Engineer: The target is the Clp protease adapter ClpS from Rhodobacterales: MALPLGNTRSMLSNVTLMADRKDNDDNDVGVALDVKPKTKRPPLYKVMILNDDFTPMEFVVMVLERFFGMSHAQSFELMLTVHKKGLAVVGVYSHEIAETKVAQVMDFAQRHQHPLQCTMEKE

The starting binder is an antibody Fv: VH: QVQLVQSGGGLVQPGGSLRVSCAASGFTFSDYYMDWVRQAPGKGFEWVGRSRSKALGYTTEYAASVRGRFTISRHTSEDLLYLELNTVKTEDTAVYFCARLPLGNRGSGFHHGPLDIWGQGTMVTVSS VL: DIQMTQSPSSVSASVGDRVIITCRASQGIAEFLAWYQQKPGRAPRLLIYDASKLQSGVPSRFSGRGSGTEFTLTINSLQPEDFATYYCQQTVSSPLTFGGGTKVEIK

Predicted complex (target, then binder):
Amino acid sequence: MALPLGNTRSMLSNVTLMADRKDNDDNDVGVALDVKPKTKRPPLYKVMILNDDFTPMEFVVMVLERFFGMSHAQSFELMLTVHKKGLAVVGVYSHEIAETKVAQVMDFAQRHQHPLQCTMEKE
Amino acid sequence: QVQLVQSGGGLVQPGGSLRVSCAASGFTFSDYYMDWVRQAPGKGFEWVGRSRSKALGYTTEYAASVRGRFTISRHTSEDLLYLELNTVKTEDTAVYFCARLPLGNRGSGFHHGPLDIWGQGTMVTVSS
Amino acid sequence: DIQMTQSPSSVSASVGDRVIITCRASQGIAEFLAWYQQKPGRAPRLLIYDASKLQSGVPSRFSGRGSGTEFTLTINSLQPEDFATYYCQQTVSSPLTFGGGTKVEIK
Repeated sequence: MALPLGNTRSMLSNVTLMADRKDNDDNDVGVALDVKPKTKRPPLYKVMILNDDFTPMEFVVMVLERFFGMSHAQSFELMLTVHKKGLAVVGVYSHEIAETKVAQVMDFAQRHQHPLQCTMEKE
Repeated sequence: QVQLVQSGGGLVQPGGSLRVSCAASGFTFSDYYMDWVRQAPGKGFEWVGRSRSKALGYTTEYAASVRGRFTISRHTSEDLLYLELNTVKTEDTAVYFCARLPLGNRGSGFHHGPLDIWGQGTMVTVSS
Repeated sequence: DIQMTQSPSSVSASVGDRVIITCRASQGIAEFLAWYQQKPGRAPRLLIYDASKLQSGVPSRFSGRGSGTEFTLTINSLQPEDFATYYCQQTVSSPLTFGGGTKVEIK
């Protein structure tokens, strides 16, 4: 339980066992032996774009290029998928990154007066 | 009756300016996207640009060939669409058409579409 | 930019003939293609939208089909008023682009 005294750093503590990847059967909560299971992964979240009748197709392409790093060809194809299927997954991220992507898209669409919806759900 | 009636145009020297107008009637003009399309003599069509609906702030978009030289605008109370041609070149010689896109809220998905109503066209000739 | 290639550039035909005009897109555009008719000195008239849907007031002898990159306009039983130039247009992505046209002439 010896946390570093960082004033501005996140809680990612420097409490580290050696490069030994084996779980030590000594404890899960102890000081030097508090290792996290390395096979346990945080849940991932799908970020999705939804179809609507008002957002221009070219605006959707721009969103995919700008916020999801897609090429023009990839963005165009995915925009058509959203149009045809009603929605499409545009990326899979950690919870915090997915929230950021959703917020970025929603804010951008709102500032440009488009009703485009972006949402996320657990994978 | 839904129609688009154009006016303006004529002869202009290279580097000059002029404005062409498009008067809408028979529909709620502010609800519709409006395009300008041109046709050089004996040639096919080139899209010039777009004015989006009032709901989208009448934002505009231009073809690369005219961006920075042409301006699309609307007269908000008179149902007029304008195309201002500035710094014109001989390559801008064409018949200019205004045209309407169908409403984007038809349930067909993201806004797109053909040009369902066209004005009669306005000739612009750029010649020294 | 999406290039639209139209063929043939012209066709000579007689009244009553079936005329087929082809349009090809340089990339997939799903069904988002329109067909227009233009007579000399006149504005274009929308015939077909979304590849196959007939615009109101257009005679049923006009039909369209296709999806993706390949599209056709068919005129069944050509009439005297059908001698004109026909254009396709992709309706999905700016800059909106048109085919080069097909002139249908009387034989």

Where do they meet?

Analyst: With H: and L: marking the heavy and light chains, target residues unprefixed, and each chain numbered sequentially, the site spans the N51 to P56 loop, helical residues including M57, E58, F76 and H83, and the loop around Q113. The heavy chain's CDR-H3 runs along D53 and sets H:F110 among V60, M79, V82 and L116. All structures and binding outcomes here are computed, not measured.

Engineer: The first trial is H:G104R, at a CDR-H3 glycine that grazes D53. How does it stack up against the starting design?

Analyst: Behind it in predicted binding. The variant has no reliable placement on the target, so contacts cannot explain the loss. Arginine might seem a natural partner for D53, but the loop may need glycine's flexibility.

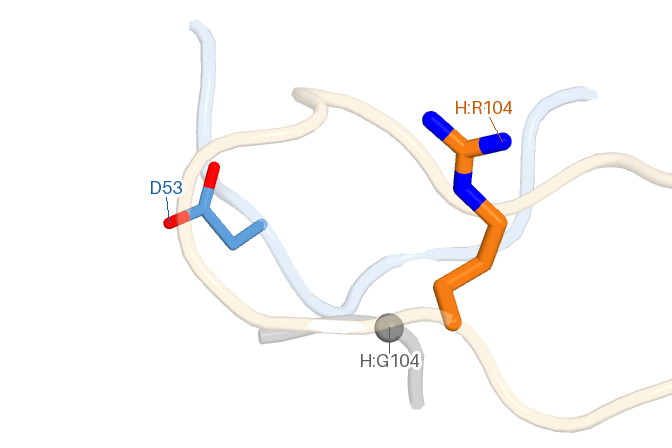
H:G104R near D53, with the old side chain gray, the new one orange and target residues blue. Dashes in these pictures mark polar contacts in a single prediction; the text goes by what most predictions agree on, which may be fewer bonds.

Engineer: H:G113, in the same loop, has no consistent contact with the target. Is H:G113Y likely to harm binding?

Analyst: No, it is predicted to help, and this becomes the parent for further replacements. The tyrosine lies against E58, and H:L56 reaches the target's H112. H:G57 loses its hydrogen bond to Q113, and H:S108 and H:F110 give up some contact with H83. The ring probably covers surface that glycine leaves unused.

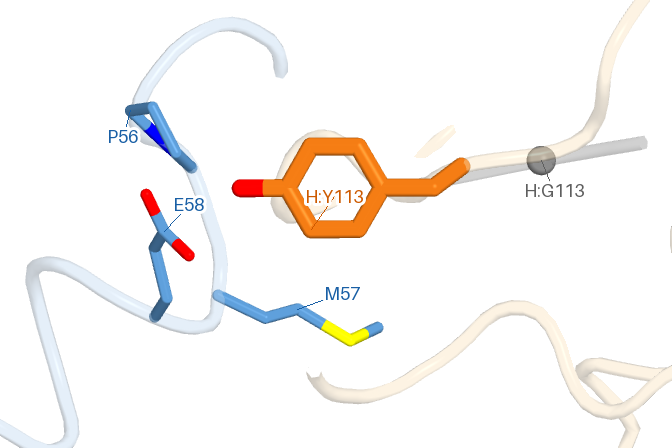
H:G113Y with P56, M57 and E58.

Engineer: H:H111 hydrogen-bonds to T55 and M57, backbone to backbone. What is the predicted consequence of H:H111M?

Analyst: Improvement, and a large one, so it joins H:Y113 in the parent. Methionine keeps those bonds and rests against F54. H:F110 regains its side contact with H83, L:Q27 bonds to H72 and L:A30 meets F76, while H:R50 and H:R52 lose their salt bridges to E58 and H:L56 leaves H112. A nonpolar side chain plausibly suits the F54 surface better than histidine, though the wider shift may also contribute.

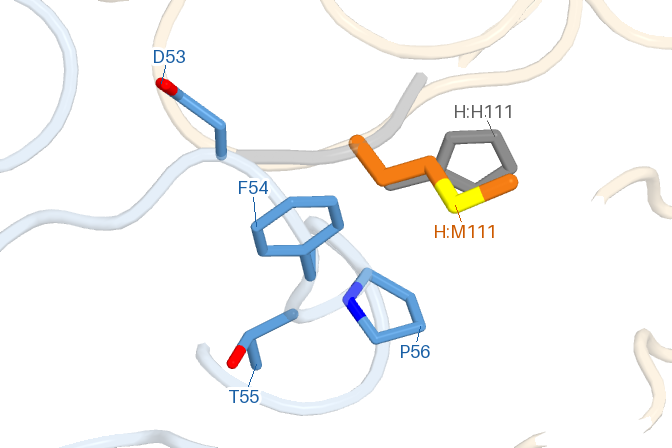
H:H111M with D53, F54, T55 and P56.

Engineer: H:S108 bonds to D53 through its backbone. Does H:S108A leave binding intact?

Analyst: Yes, predicted binding is essentially untouched, and the parent keeps serine. Alanine makes the same backbone bond, suggesting that the hydroxyl is dispensable.

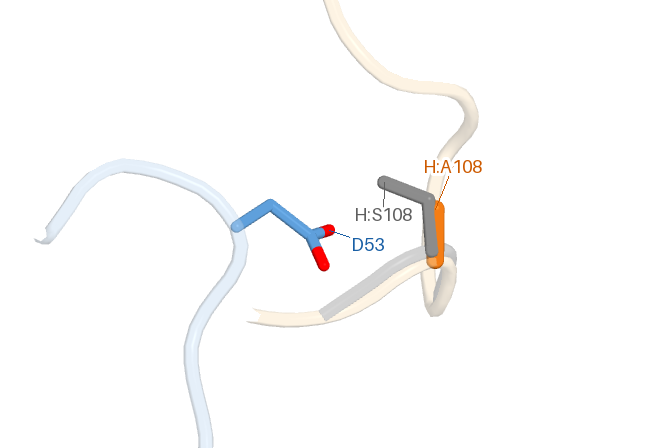
H:S108A beside D53.

Engineer: H:R50, in CDR-H2, now only brushes E58. Is the H:R50P version a better binder than the parent?

Analyst: No, it is predicted to be far poorer. Proline has no lasting target contact, H:Y113 loses both its packing and a hydrogen bond with E58, and L:Q27 lets go of H72. Proline restricts the backbone and lacks an amide hydrogen, so it may distort the structure supporting the binding loops.

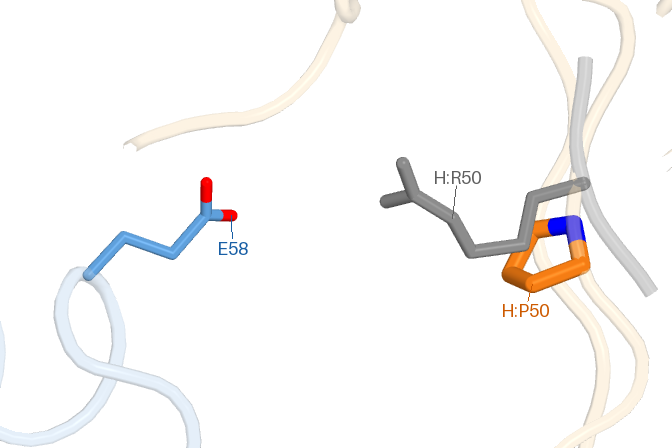
H:R50P near E58.

Engineer: H:G109 also makes a backbone hydrogen bond to D53. Does H:G109F improve binding, or is it a liability?

Analyst: It is a severe predicted liability, and the complex no longer settles into a trustworthy arrangement. My inference is that a ring cannot fit immediately before H:F110 without displacing the loop.

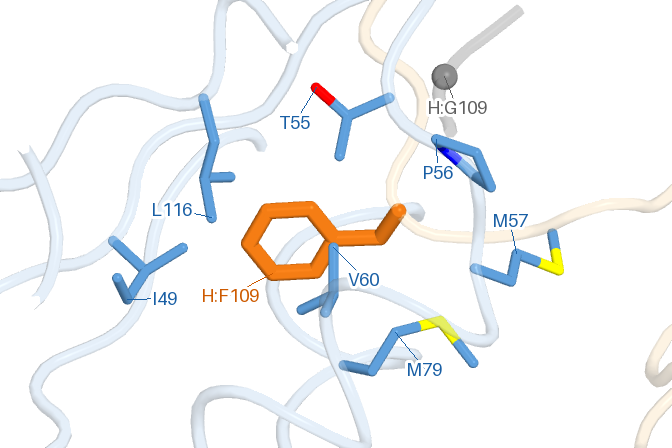
H:G109F laid onto the parent's pose, with nearby residues including T55, M57, V60 and M79.

Engineer: L:F32, in CDR-L1, lies against M57, F76, L80 and H83. How does L:F32L compare with the parent?

Analyst: Far behind in the predictions. Leucine keeps M57 and H83 but misses F76 and L80. L:A30 also leaves F76, L:Q27 loses H72, and L:E31 trades its K84 salt bridge for a hydrogen bond to H83. This patch seems to need the ring's breadth as well as its hydrophobicity.

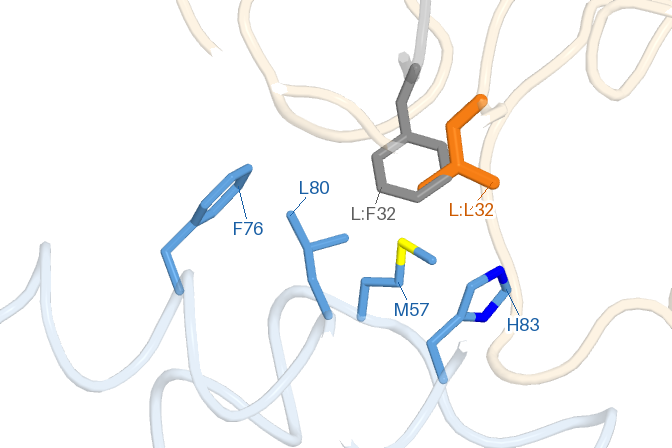
L:F32L with M57, F76, L80 and H83.

Engineer: Back in CDR-H3, H:R106 has only a glancing contact with D53. Is H:R106I likely to be harmful?

Analyst: Yes, it is predicted to be very harmful, with no dependable binding geometry. So faint a contact does not explain that. Positive charge may help near the acidic D52 and D53, or branched isoleucine may disturb the loop's shape.

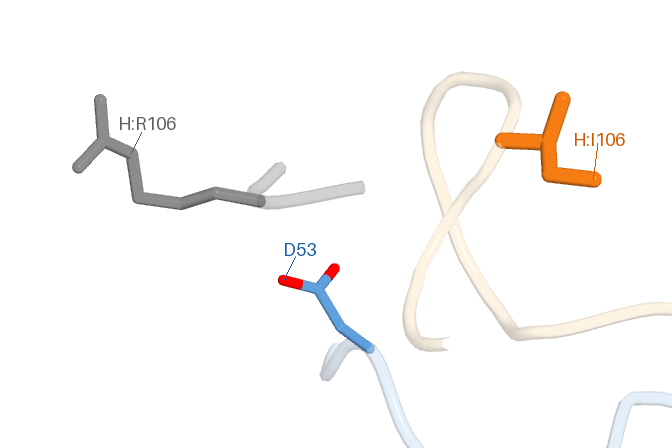
H:R106I laid onto the parent's pose, near D53.

Engineer: L:V92, in CDR-L3, sits against F76. What is the prediction for L:V92Y?

Analyst: Decline, and a steep one. Tyrosine reaches M57 and E58 as well as F76, but the hydrogen bonds from H:G107 to D53 and H:Y113 to E58 disappear. Even easing the like-charge approach of H:E61 to E58 does not compensate. The bulkier residue probably nudges the heavy chain out of position.

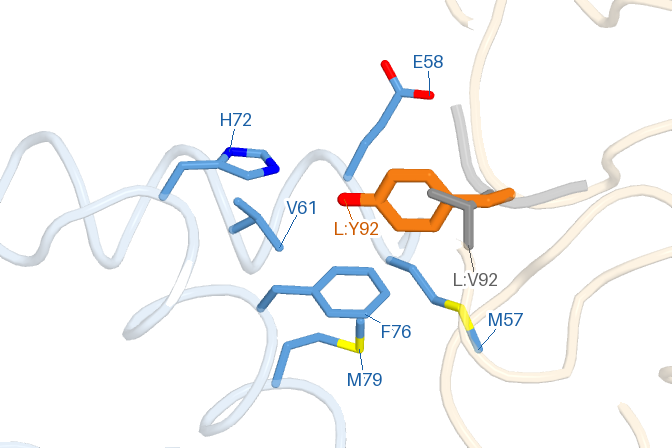
L:V92Y with surrounding residues including M57, E58 and F76.

Engineer: Nearby, L:S94 hydrogen-bonds to E58 through both backbone and side chain. Does binding survive L:S94H intact?

Analyst: No, predicted binding is badly impaired. Histidine touches E58 without either bond. H:Y113 also loses its hold on E58 and L:E31 its bridge to K84, although H:M111 gains contact with T55. A small hydroxyl likely fits beside this carboxylate where a ring crowds it.

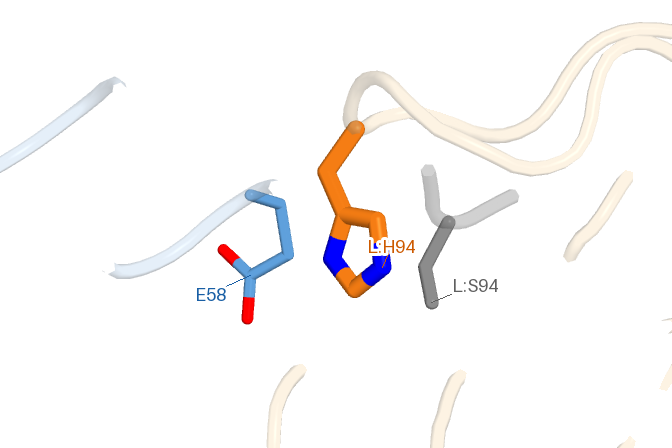
L:S94H beside E58.

Engineer: Return to H:G109 and its backbone bond to D53. Does H:G109T make a better binder?

Analyst: No, a much poorer one is predicted. Threonine gives up D53 to touch and hydrogen-bond with H83. New bonds link H:R106 to D53, H:S108 to N51 and L:E31 to H83, but H:F110 loses its hold on H83 and L:Q27 loses H72. Even a modest side chain appears to rearrange the loop at H:F110's expense.

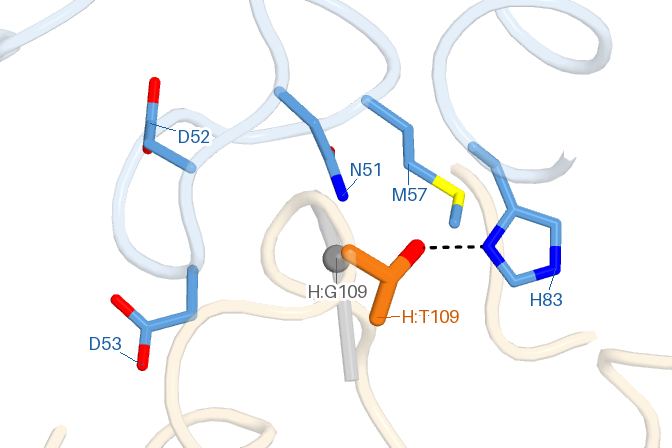
H:G109T with N51, D52, D53, M57 and H83.

Engineer: H:F110 itself is surrounded by N51, D52, T55, M57, V60, M79, V82, H83 and L116, with backbone bonds to N51, D52 and H83. Is H:F110Y an asset or a liability?

Analyst: A major predicted liability. Tyrosine keeps all those contacts, touches L50 and hydrogen-bonds to its backbone, so the contacts alone do not explain the drop. Burying a hydroxyl in a snug, largely nonpolar pocket may cost more than the new bond repays.

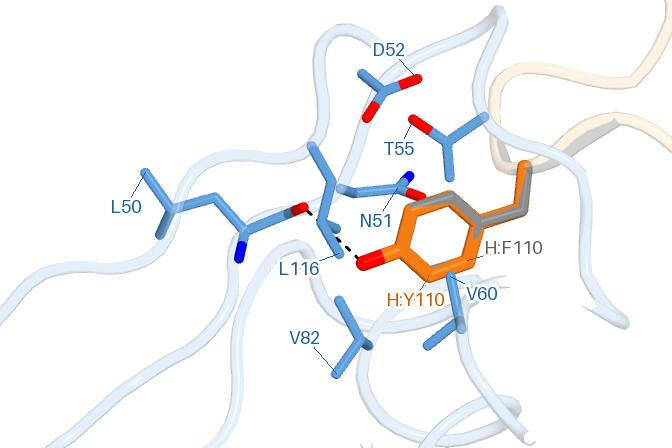
H:F110Y with L50, N51, D52, T55, V60, V82 and L116.

Engineer: H:G107 is another backbone partner of D53. Where does H:G107Y stand against the parent?

Analyst: Behind it in predicted binding. Tyrosine only skims D53, and the backbone bonds to D53 are lost both here and at H:S108. Glycine probably permits a turn that tyrosine adopts less easily.

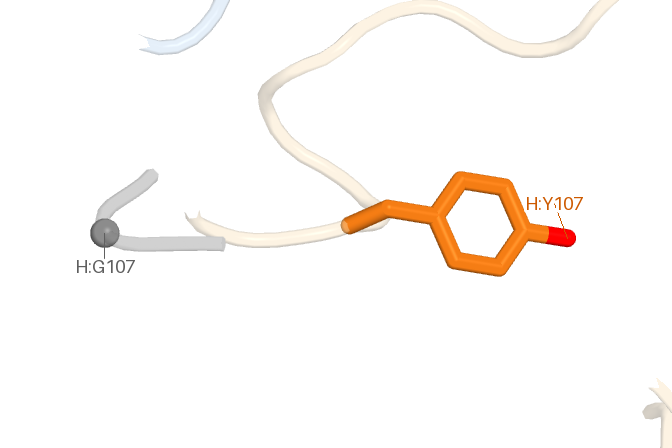
H:G107Y with the parent laid onto the new pose and no target residue close enough to draw.

Engineer: Take H:S108 again, with its backbone bond to D53. Should we expect harm from H:S108D?

Analyst: Yes, substantial harm is predicted. Aspartate keeps that bond and adds a backbone bond to H83, while L:S94 loses its side-chain bond to E58. Since alanine is tolerated, the likely problem is negative charge near D53 rather than the missing hydroxyl.

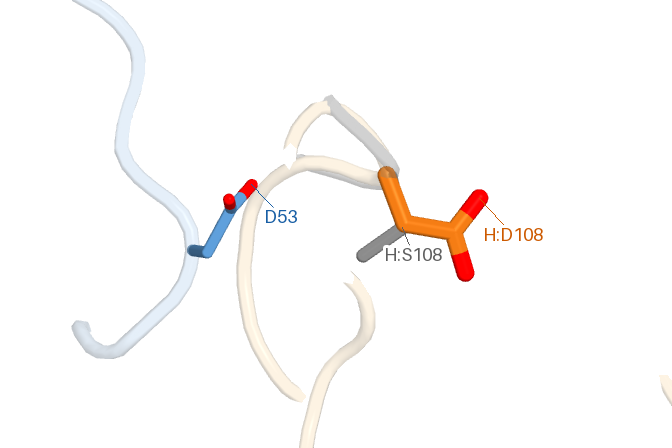
H:S108D beside D53.

Engineer: H:A55, in CDR-H2, is just within reach of Q113. Give me the predicted effect of H:A55R.

Analyst: Improvement, and the parent takes it on. Arginine lies against F54 and hydrogen-bonds to the backbone of Q113. Its length presumably lets it reach both, with no contacts lost elsewhere.

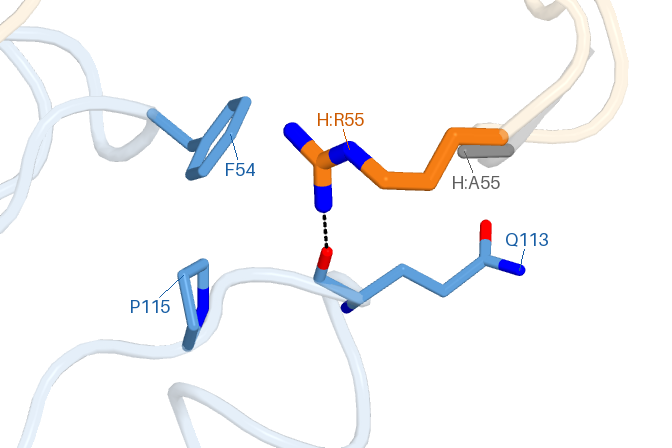
H:A55R with F54, Q113 and P115.

Engineer: In this parent, H:M111's steady contacts are its backbone bonds with T55 and M57. Does H:M111I preserve binding?

Analyst: Yes, the prediction is about level, and methionine stays. Isoleucine keeps the bonds and touches F54 and P56. That fits a position where the backbone does the bonding and either nonpolar side chain serves.

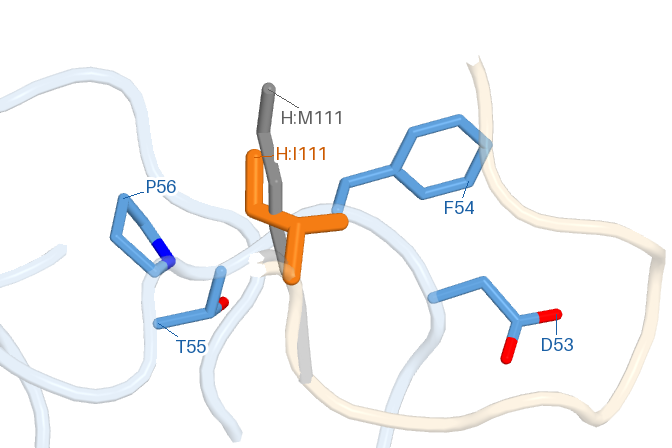
H:M111I with D53, F54, T55 and P56.

Engineer: H:G109 still offers D53 its backbone bond. Would the H:G109N version bind better than the parent?

Analyst: No, it is predicted to bind far worse. Asparagine keeps that bond and touches H83, and H:S108 bonds to N51, but L:V92 loses a contact with M57. Those changes hardly account for the size of the loss. With phenylalanine and threonine also faring badly, the position seems to need glycine's small size or backbone freedom.

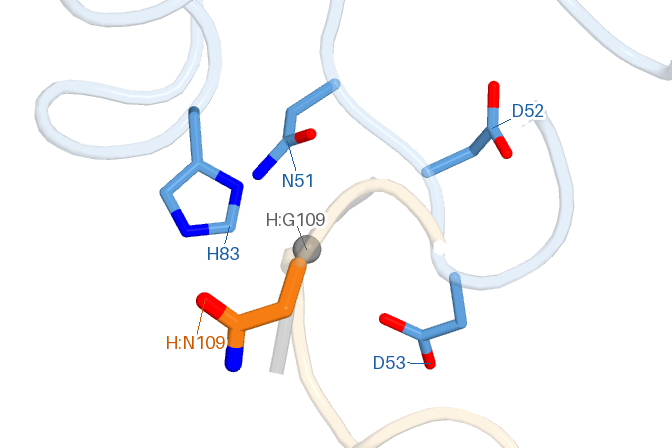
H:G109N with N51, D52, D53 and H83.

Engineer: Which design comes out best overall?

Analyst: The one combining H:G113Y, H:H111M and H:A55R. It has a confidently modelled interface and is predicted to bind far better than the start.

Its sequence is: VH: QVQLVQSGGGLVQPGGSLRVSCAASGFTFSDYYMDWVRQAPGKGFEWVGRSRSKRLGYTTEYAASVRGRFTISRHTSEDLLYLELNTVKTEDTAVYFCARLPLGNRGSGFMHYPLDIWGQGTMVTVSS VL: DIQMTQSPSSVSASVGDRVIITCRASQGIAEFLAWYQQKPGRAPRLLIYDASKLQSGVPSRFSGRGSGTEFTLTINSLQPEDFATYYCQQTVSSPLTFGGGTKVEIK

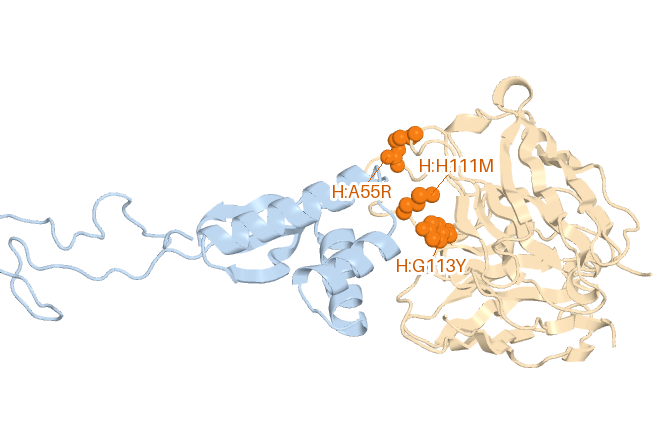
The final complex, with the target pale blue, the binder pale orange and side chains that differ from the start as orange spheres.

Engineer: So what does this target want from a binder?

Analyst: The predictions favor phenylalanine at H:110 in the pocket lined by V60, M79, V82 and L116, approached by a loop whose backbone bonds to D53. That loop does best with glycine at H:104, H:107 and H:109, arginine at H:106, and a small uncharged residue at H:108.

Beside the pocket, they favor methionine or isoleucine at H:111, tyrosine at H:113 against E58, and arginine at H:55 reaching F54 and Q113. On the light chain, they favor phenylalanine at L:32 across M57, F76, L80 and H83, a compact valine at L:92, and serine at L:94 bonding to E58.

They disfavor a hydroxyl on the buried ring, negative charge at H:108, proline at H:50, and added bulk at those glycines, L:92 or L:94. Extra contacts seem to help only when the fit around the pocket is preserved.